# Mutating an antibody Fv against a cysteine proteinase inhibitor

The target was a cysteine proteinase inhibitor from Pentapetalae.

Target sequence: MNPKTSSFVASSMIISALLQTSFLKFGRLVKVKEQVVAGVIYYLTFEAYDGGNTKVYEAKVWVKPWMNFKQLQEFKLSSVR

Starting Fv sequence: VH: EVQLQQSGAELVKPGASVKLSCTASGFTFTDDYLHWVKQRPEQGLEWIGRIRPGDGYTKYDPKFQGKATITADTSSNTAYLQLSSLTSEDTAVYYCARNPFFLYWGQGTTLTVSS VL: DIVLTQSQKFMSTSVGDRVSVTCKASQNIGTNVAWYQQKPGQSPKALIYSHGLLFSGVPDRFTGSGSGTDFTLTISNVQSEDLAEYFCQQSNPNSYTFGGGTKLEIK

Predicted complex (target, then binder):
């Protein structure tokens, strides 16, 4: 569980940062997929609350740890659920 | 592909009301919030409020309660900002902004309130 | 009520330089700061969210740092297209607050 635990922590921190300047409240991380490139691309599926309504979102975030780089590539309301 | 197209410039007299529009494309209008922001050169950016178009849920900054009314028409994918009892302090550029991911901004509408 | 103060209203720099725009919050806001760019005649555009997360398409010469009350937007290798006004912003559940802006000119 070490790789999954580390990925979960990193993903949760990314989602928290993404939502911190919005009105959305982070619920839970549903799924993480990683793609090794120049760095890592995280494909995140998570729940967030919008005025008491739970919605599922998808985010694609590119991370290059050696230069402290994180960039949002895509963010959308999930078509699933 | 996200696009917010705002209505044209307005010149109005003090005491009148005005209704500005913001038409959305490239995303699902009903599922996310649309915001209005006021910009004056000396006062910078001020958030007015937001609407969730699907159910009409609104929230306003206290400074704009009673001044601003935000509505939406889901059939035309258009949000509106109505400003009442206009004064010279309402002269500004007004932006709509949307967050299907982040704050996307319309091109702005210049409102001039002049006698 | 949280106030964001950008003490430098106007800054000049040269292409290739490194410049830092500062923002001070009236109380501890953790890392709850975002940065926006507004080029002359254009609407604002998002640059950076909290924790230095870049908005889509923003080049990596833009970095955001700081926590608590003191925040910095740093532009490395400044380019002529970076001529703009830069705003910090924070949010709380009920409202959004912007800094007064810093105009960056390229000499």
């Amino acid at each position: 569980m070490n790789p999954k635990t580390s990925s979960f922590v990193a993903s949760s921190m990314i989602i928290s940062a993404l939502l911190q300047t919005s009105f959305l409240k982070f619920g839970r991380l549903v799924k993480v997929k990683e793609q090794v490139v120049a760095g890592v691309i995280y494909y995140l599926t998570f729940e967030a609350y919008d005025g008491g309504n739970t919605k599922v979102y998808e985010a694609k975030v590119w991370v290059k740890p050696w230069m402290n780089f994180k960039q949002l590539q895509e963010f959308k309301l999930s078509s699933v659920r | 592909e996200v696009q917010l197209q705002q209505s044209g410039a307005e010149l109005v007299k003090p005491g009148a009301s005005v209704k500005l529009s913001c038409t959305a494309s490239g995303f699902t209008f009903t599922d996310d919030y649309l915001h209005w922001v006021k910009q004056r050169p000396e006062q910078g950016l001020e958030w007015i409020g937001r609407i969730r178009p699907g159910d009409g849920y609104t929230k306003y900054d206290p400074k704009f309660q009673g001044k601003a009314t935000i509505t939406a028409d889901t059939s035309s994918n258009t949000a509106y900002l109505q400003l009442s009892s206009l004064t010279s302090e309402d002269t500004a550029v007004y932006y709509c902004a949307r967050n299907p991911f982040f704050l996307y901004w319309g091109q702005g509408t210049t409102l001039t309130v002049s006698s | 009520d949280i106030v964001l103060t950008q003490s430098q209203k106007f800054m000049s720099t040269s292409v290739g330089d490194r410049v830092s725009v500062t923002c001070k919050a009236s109380q501890n806001i953790g890392t709850n700061v975002a940065w926006y760019q507004q080029k002359p005649g254009q609407s604002p555009k998002a640059l950076i969210y909290s924790h230095g997360l870049l908005f889509s398409g923003v080049p990596d010469r833009f970095t955001g740092s700081g926590s608590g009350t003191d925040f910095t937007l740093t532009i490395s290798n400044v380019q002529s297209e970076d001529l703009a006004e830069y705003f910090c912003q924070q949010s709380n559940p009920n409202s959004y607050t912007f800094g007064g802006g810093t105009k960056l000119e390229i000499k």

All structures and effects on binding described here are computed predictions, plausible perhaps, but not measured.

## Variant 1: L:Ser91→Val

L:Ser91, in CDR-L3, lay against target Thr21 and hydrogen-bonded to its backbone. (H: and L: mark the binder's heavy and light chains, each numbered sequentially.) Compared with the starting design, the predicted binding outcome for valine was a large gain.

Valine gave up the hydrogen bond but touched target Thr21, Ser22 and Phe23, while H:Arg50 gained a salt bridge to target Asp50. Covering this loop with a compact nonpolar group was probably worth more than the polar bond. This variant became the current lead.

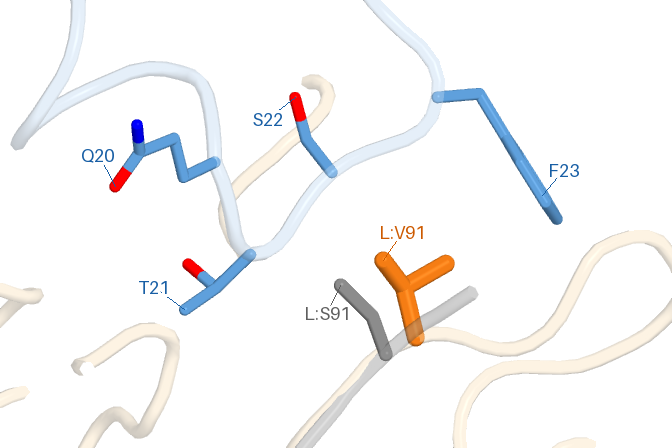
L:Ser91→Val beside target Gln20 to Phe23, with the old side chain gray, the new one orange and target residues blue. The close-ups each come from a single predicted structure, whose polar contacts are dashed; the text follows the consensus of the predictions, so the two can differ.

## Variant 2: L:Leu54→Pro

L:Leu54, in CDR-L2, rested on target Phe69 and Gln71 and formed backbone-to-backbone hydrogen bonds with target Lys70 and Leu72. The proline variant's predicted grip was far looser than before.

No reliable pose emerged. Proline lacks an amide hydrogen and restricts the backbone, so it plausibly disrupted the pairing with the target strand. Leucine stayed.

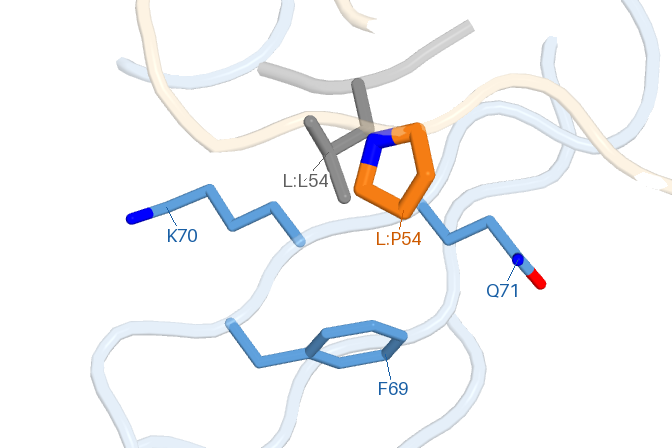
L:Leu54→Pro with target Phe69, Lys70 and Gln71.

## Variant 3: H:Phe101→Tyr + L:Leu53→Lys

H:Phe101, in CDR-H3, contacted target Leu18, Leu19, Ser22, Leu24 and Phe75. L:Leu53, in CDR-L2, touched target Leu18, Lys70 and Gln71. Together, the mutations were predicted to reduce affinity sharply.

The complex could not be modelled with confidence, and the pair was dropped. Both mutations brought polar groups to a largely greasy surface, and the lysine may also have been repelled by target Lys70, but neither can be blamed alone.

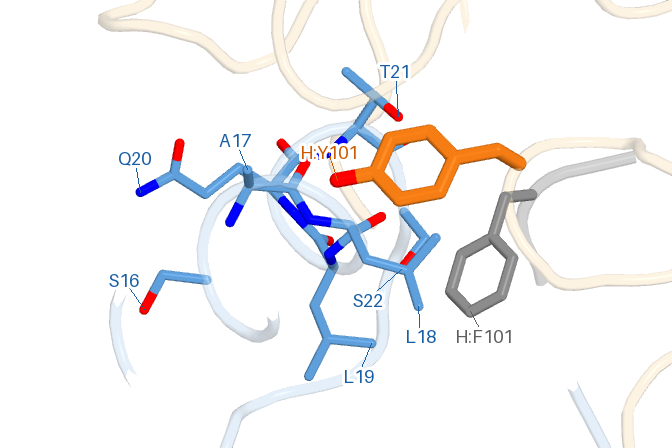
H:Phe101→Tyr laid onto the earlier design's pose, with target Ser16 to Ser22.

## Variant 4: L:Val91→Ile

L:Val91 spanned target Thr21, Ser22 and Phe23. Against the current lead, the computed binding outcome for isoleucine was a large loss.

Isoleucine reached only target Thr21, H:Trp47 lost target Phe23, and the H:Arg50 salt bridge broke. The site seemed too snug for an extra carbon, so valine was retained.

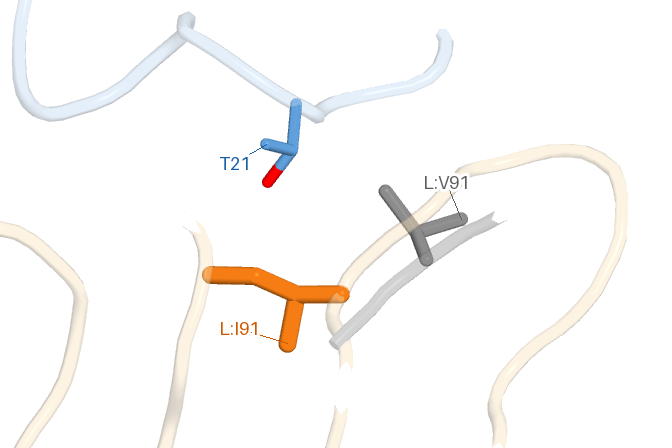
L:Val91→Ile near target Thr21, with the old binder laid onto the new pose.

## Variant 5: L:His51→Ala

L:His51, in CDR-L2, leaned on target Ala17 and hydrogen-bonded through its backbone to target Lys70. With alanine, the modelled grip was much weaker.

There was no trustworthy pose to inspect. Alanine could in principle make the same backbone bond, which suggests that the ring helped seat the loop against the target helix. The current lead stood.

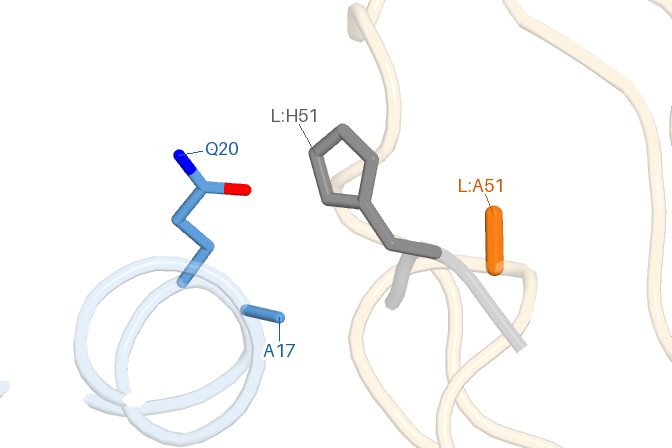
L:His51→Ala laid onto the earlier design's pose, with target Ala17 and Gln20.

## Variant 6: H:Tyr104→Trp

H:Tyr104, in CDR-H3, only grazed target Phe75. Tryptophan was predicted to be a strongly affinity-reducing change.

It found no lasting contact. H:Pro100 met target Phe75 as H:Leu103 left it, and both the H:Arg50 salt bridge and the bond from L:Gln89 to target Thr21 disappeared. The larger ring may have displaced its neighbours, and it was not kept.

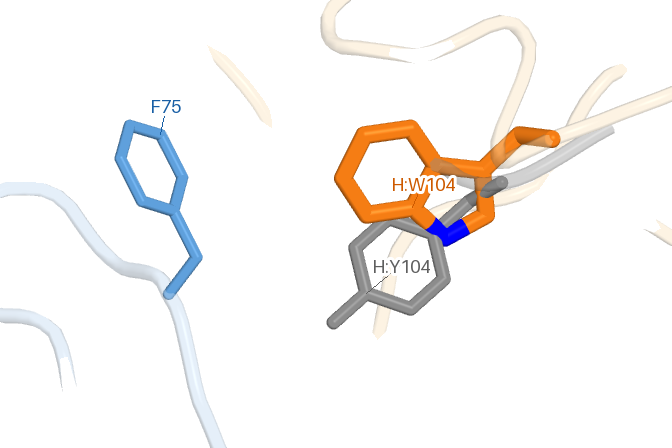
H:Tyr104→Trp with target Phe75.

## Variant 7: H:Phe101→Leu

H:Phe101 still sat among target Leu18, Leu19, Ser22, Leu24 and Phe75. Relative to the current lead, leucine gave a predicted gain in binding.

Of those partners it kept only Leu18 and Phe75, but H:Asp32 now reached target Leu77 and L:Tyr49 reached target Leu72. A smaller, still hydrophobic side chain perhaps let the surrounding surfaces settle together. This variant became the current lead.

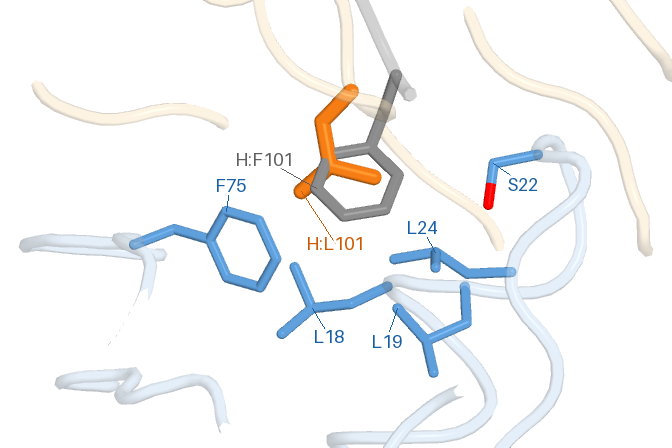
H:Phe101→Leu among target Leu18, Leu19, Ser22, Leu24 and Phe75.

## Variant 8: L:His51→Trp + L:Gln89→Ser

L:His51 touched target Ala17, while L:Gln89, in CDR-L3, hydrogen-bonded to the backbone of target Thr21. This variant was expected to hold the target far more loosely.

Tryptophan contacted target Ile14, Ala17 and Lys70, whereas serine made no stable contact. The bulky ring may have shifted CDR-L2, or the lost glutamine bond may have mattered more; the effects were not separated. Both mutations were discarded.

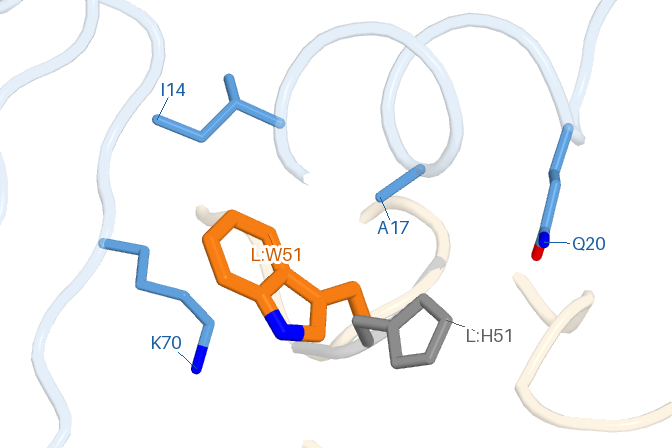
L:His51→Trp with target Ile14, Ala17, Gln20 and Lys70.

## Variant 9: L:Phe55→Thr + L:Ser95→Thr

L:Phe55, in CDR-L2, brushed target Gln71 and Leu72, and L:Ser95, in CDR-L3, scarcely reached target Phe23. The pair was modelled as affinity-enhancing.

The backbone of L:Thr55 hydrogen-bonded to target Gln71, while L:Thr95 remained marginal. H:Pro100 gained target Tyr57 and L:Ser50 bonded to the backbone of target Ala17, although the contacts added in variant 7 faded. A better fit along the target strand is a plausible explanation, but neither mutation was tested alone. Both entered the current lead.

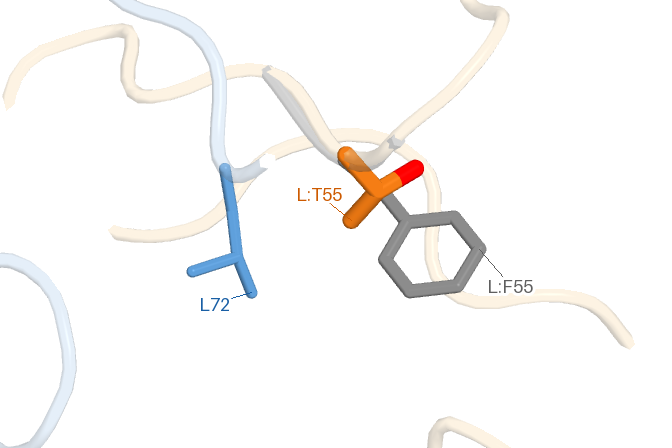
L:Phe55→Thr with target Leu72.

## Variant 10: H:Tyr33→Phe

H:Tyr33, in CDR-H1, lay against target Asp50. Set against the current lead, the predicted binding outcome was a wash.

Phenylalanine made the same contact, suggesting that the hydroxyl contributed little at this stage. Tyrosine stayed.

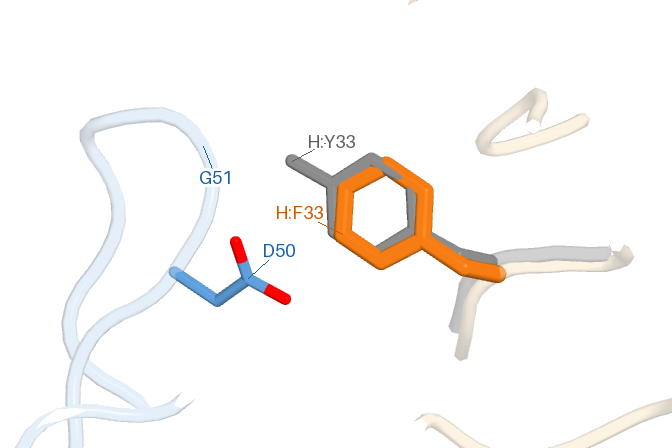
H:Tyr33→Phe with target Asp50 and Gly51.

## Variant 11: L:Val91→Thr + L:Thr95→Leu

L:Val91 covered target Thr21, Ser22 and Phe23, and L:Thr95 skimmed that same phenylalanine. The variant's computed grip was looser than before.

L:Thr91 kept target Thr21 and Ser22 but lost Phe23, as did H:Lys59, and L:Leu95 had no consistent partner. Replacing a valine methyl with a hydroxyl probably suited the aromatic ring less well, though the leucine may share the blame. Neither was carried forward.

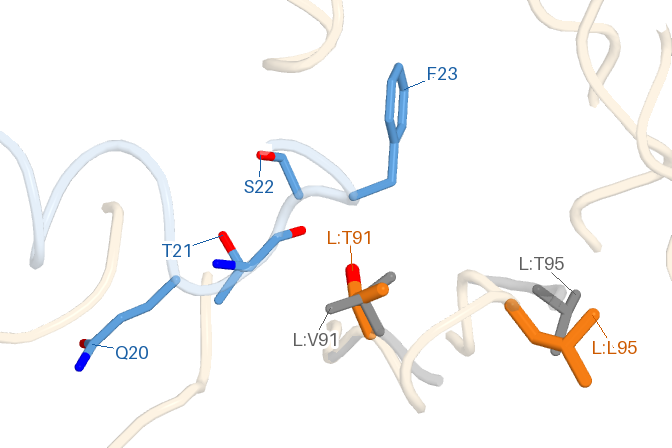
L:Val91→Thr + L:Thr95→Leu with target Gln20 to Phe23.

## Variant 12: L:Val33→Trp

L:Val33, in CDR-L1, made only glancing contact with target Thr21. Tryptophan was predicted to lower affinity.

It engaged that threonine no better. Across the interface, H:Tyr33 replaced H:Trp47 on target Phe23, and the salt bridge to target Asp50 passed from H:Arg50 to H:Arg52. The added bulk presumably acted indirectly, by shifting the pose. Valine remained.

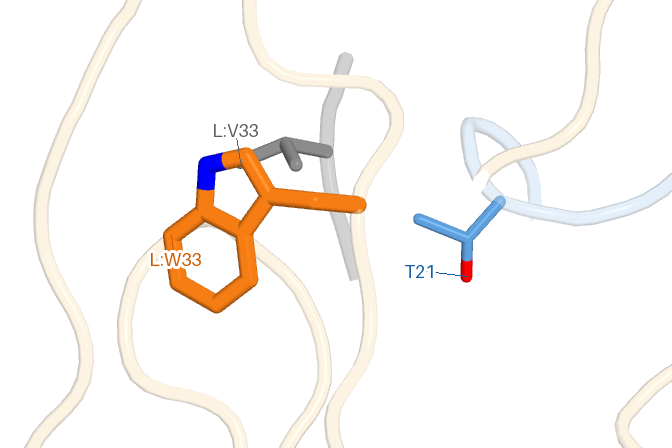
L:Val33→Trp with target Thr21.

## Variant 13: H:Asp31→Leu

H:Asp31, in CDR-H1, rested on target Leu77. Compared with the current lead, leucine brought a large loss in modelled binding.

Rather than pairing with the target leucine, it left that contact and formed a backbone hydrogen bond to target Lys55. H:Trp47 and H:Lys59 lost target Phe23, and the salt bridge again moved to H:Arg52. Aspartate may have helped maintain the heavy chain's placement, and it was retained.

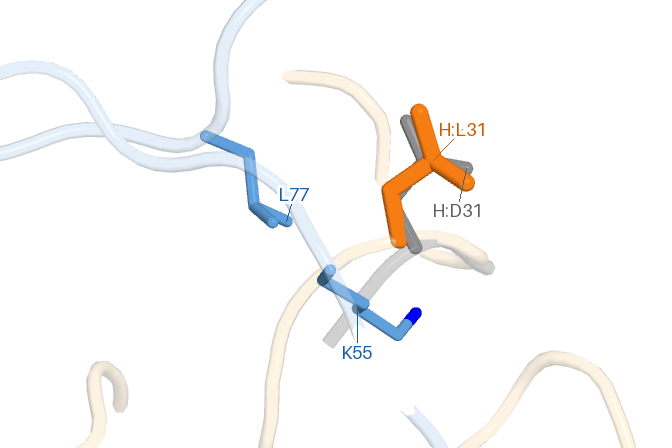
H:Asp31→Leu with target Lys55 and Leu77.

## Variant 14: L:Thr55→Leu

L:Thr55 hydrogen-bonded through its backbone to target Gln71. With leucine, the predicted hold on the target loosened.

Leucine traded that bond for contact with target Leu72, while H:Trp47 lost target Phe23 and H:Arg50 lost its salt bridge. Phenylalanine had also lacked the bond, so a small, beta-branched residue may better support the backbone shape needed here. Threonine stayed.

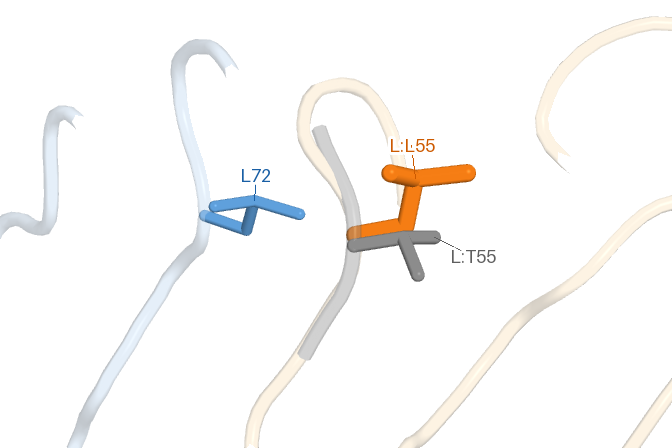
L:Thr55→Leu with target Leu72.

## Variant 15: L:His51→Ala

In the current lead, L:His51 touched target Ala17 and made its backbone bond to target Lys70. In this background too, alanine was computed to reduce affinity greatly.

This time a pose was available, in which alanine had no persistent target contact and the heavy chain's contacts with target Phe23, Asp50 and Leu77 were disturbed. This supported the idea that histidine helped position the whole binder. The mutation was dropped.

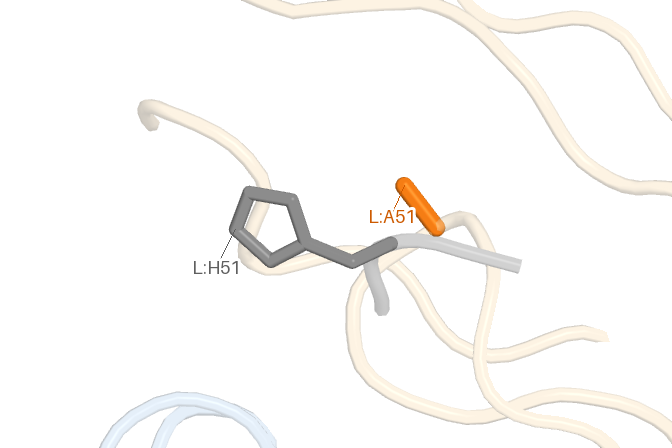
L:His51→Ala, with the old binder laid onto the new pose and no target residue near enough to draw.

## Variant 16: H:Pro100→Leu + H:Leu103→Val

In CDR-H3, H:Pro100 contacted target Leu24 and Tyr57, and H:Leu103 contacted target Leu72 and Phe75. Against the current lead, the expected binding outcome was a large loss.

H:Leu100 added target Ser22 and Phe75, but H:Val103 fell out of regular contact, and both H:Leu101 and L:Tyr49 lost target Leu18. Losing proline's rigidity, leucine's reach or both may have outweighed the additions. Neither mutation was kept.

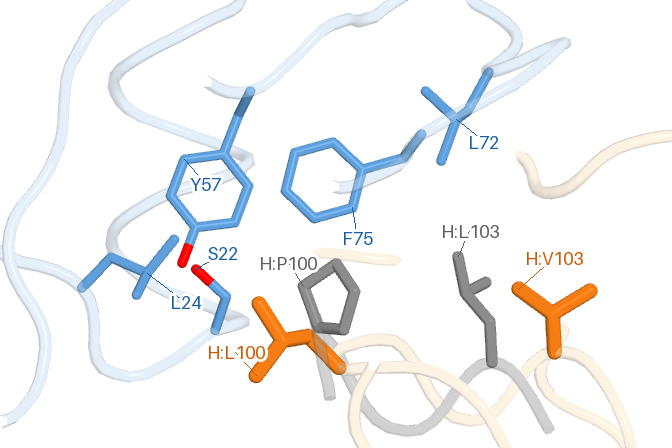
H:Pro100→Leu + H:Leu103→Val with target Ser22, Leu24, Tyr57, Leu72 and Phe75.

## The final design: L:Ser91→Val + H:Phe101→Leu + L:Phe55→Thr + L:Ser95→Thr

Variant 9 was the best overall. It had a confidently modelled interface and was predicted to bind far better than the starting design.

Final sequence: VH: EVQLQQSGAELVKPGASVKLSCTASGFTFTDDYLHWVKQRPEQGLEWIGRIRPGDGYTKYDPKFQGKATITADTSSNTAYLQLSSLTSEDTAVYYCARNPLFLYWGQGTTLTVSS VL: DIVLTQSQKFMSTSVGDRVSVTCKASQNIGTNVAWYQQKPGQSPKALIYSHGLLTSGVPDRFTGSGSGTDFTLTISNVQSEDLAEYFCQQVNPNTYTFGGGTKLEIK

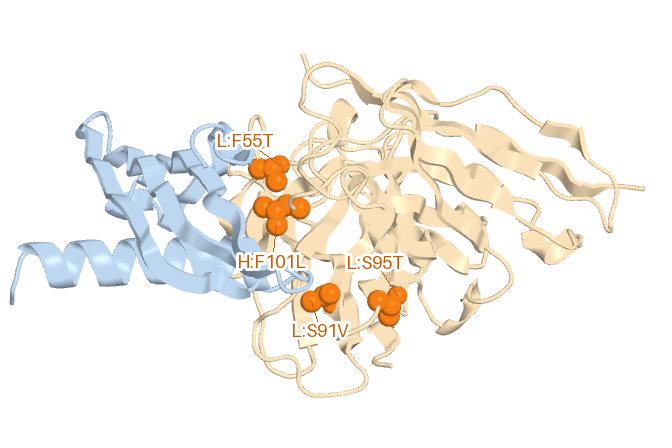
The whole final complex, with the target pale blue, the binder pale orange and side chains that differ from the start as orange spheres.

## What this target wants from a binder

At the target's Thr21 to Phe23 loop, the predictions favored a compact nonpolar residue, L:Val91, over serine or isoleucine. Around it, L:Gln89 and L:Tyr96 bonded to the loop's backbone, while H:Trp47, H:Arg50 and H:Lys59 contacted target Phe23. H:Arg50 also supplied a positive charge for target Asp50.

On the hydrophobic surface formed by target Leu18, Leu24, Tyr57, Leu72 and Phe75, they favored moderately sized aliphatic residues: H:Pro100, H:Leu101 and H:Leu103. Of these, only position 101 was tested alone.

Along target Phe69 to Leu72, they favored backbone pairing with CDR-L2, with nonpolar L:Leu53 and L:Leu54, a small L:Thr55, and the L:His51 ring against nearby target Ala17.

The predictions argued against proline in that paired segment, alanine in place of L:His51, tryptophan at the marginal H:Tyr104 and L:Val33 sites, and leucine in place of H:Asp31. They generally favored side chains that preserved the fit of the whole interface, even over those that touched more of the target themselves.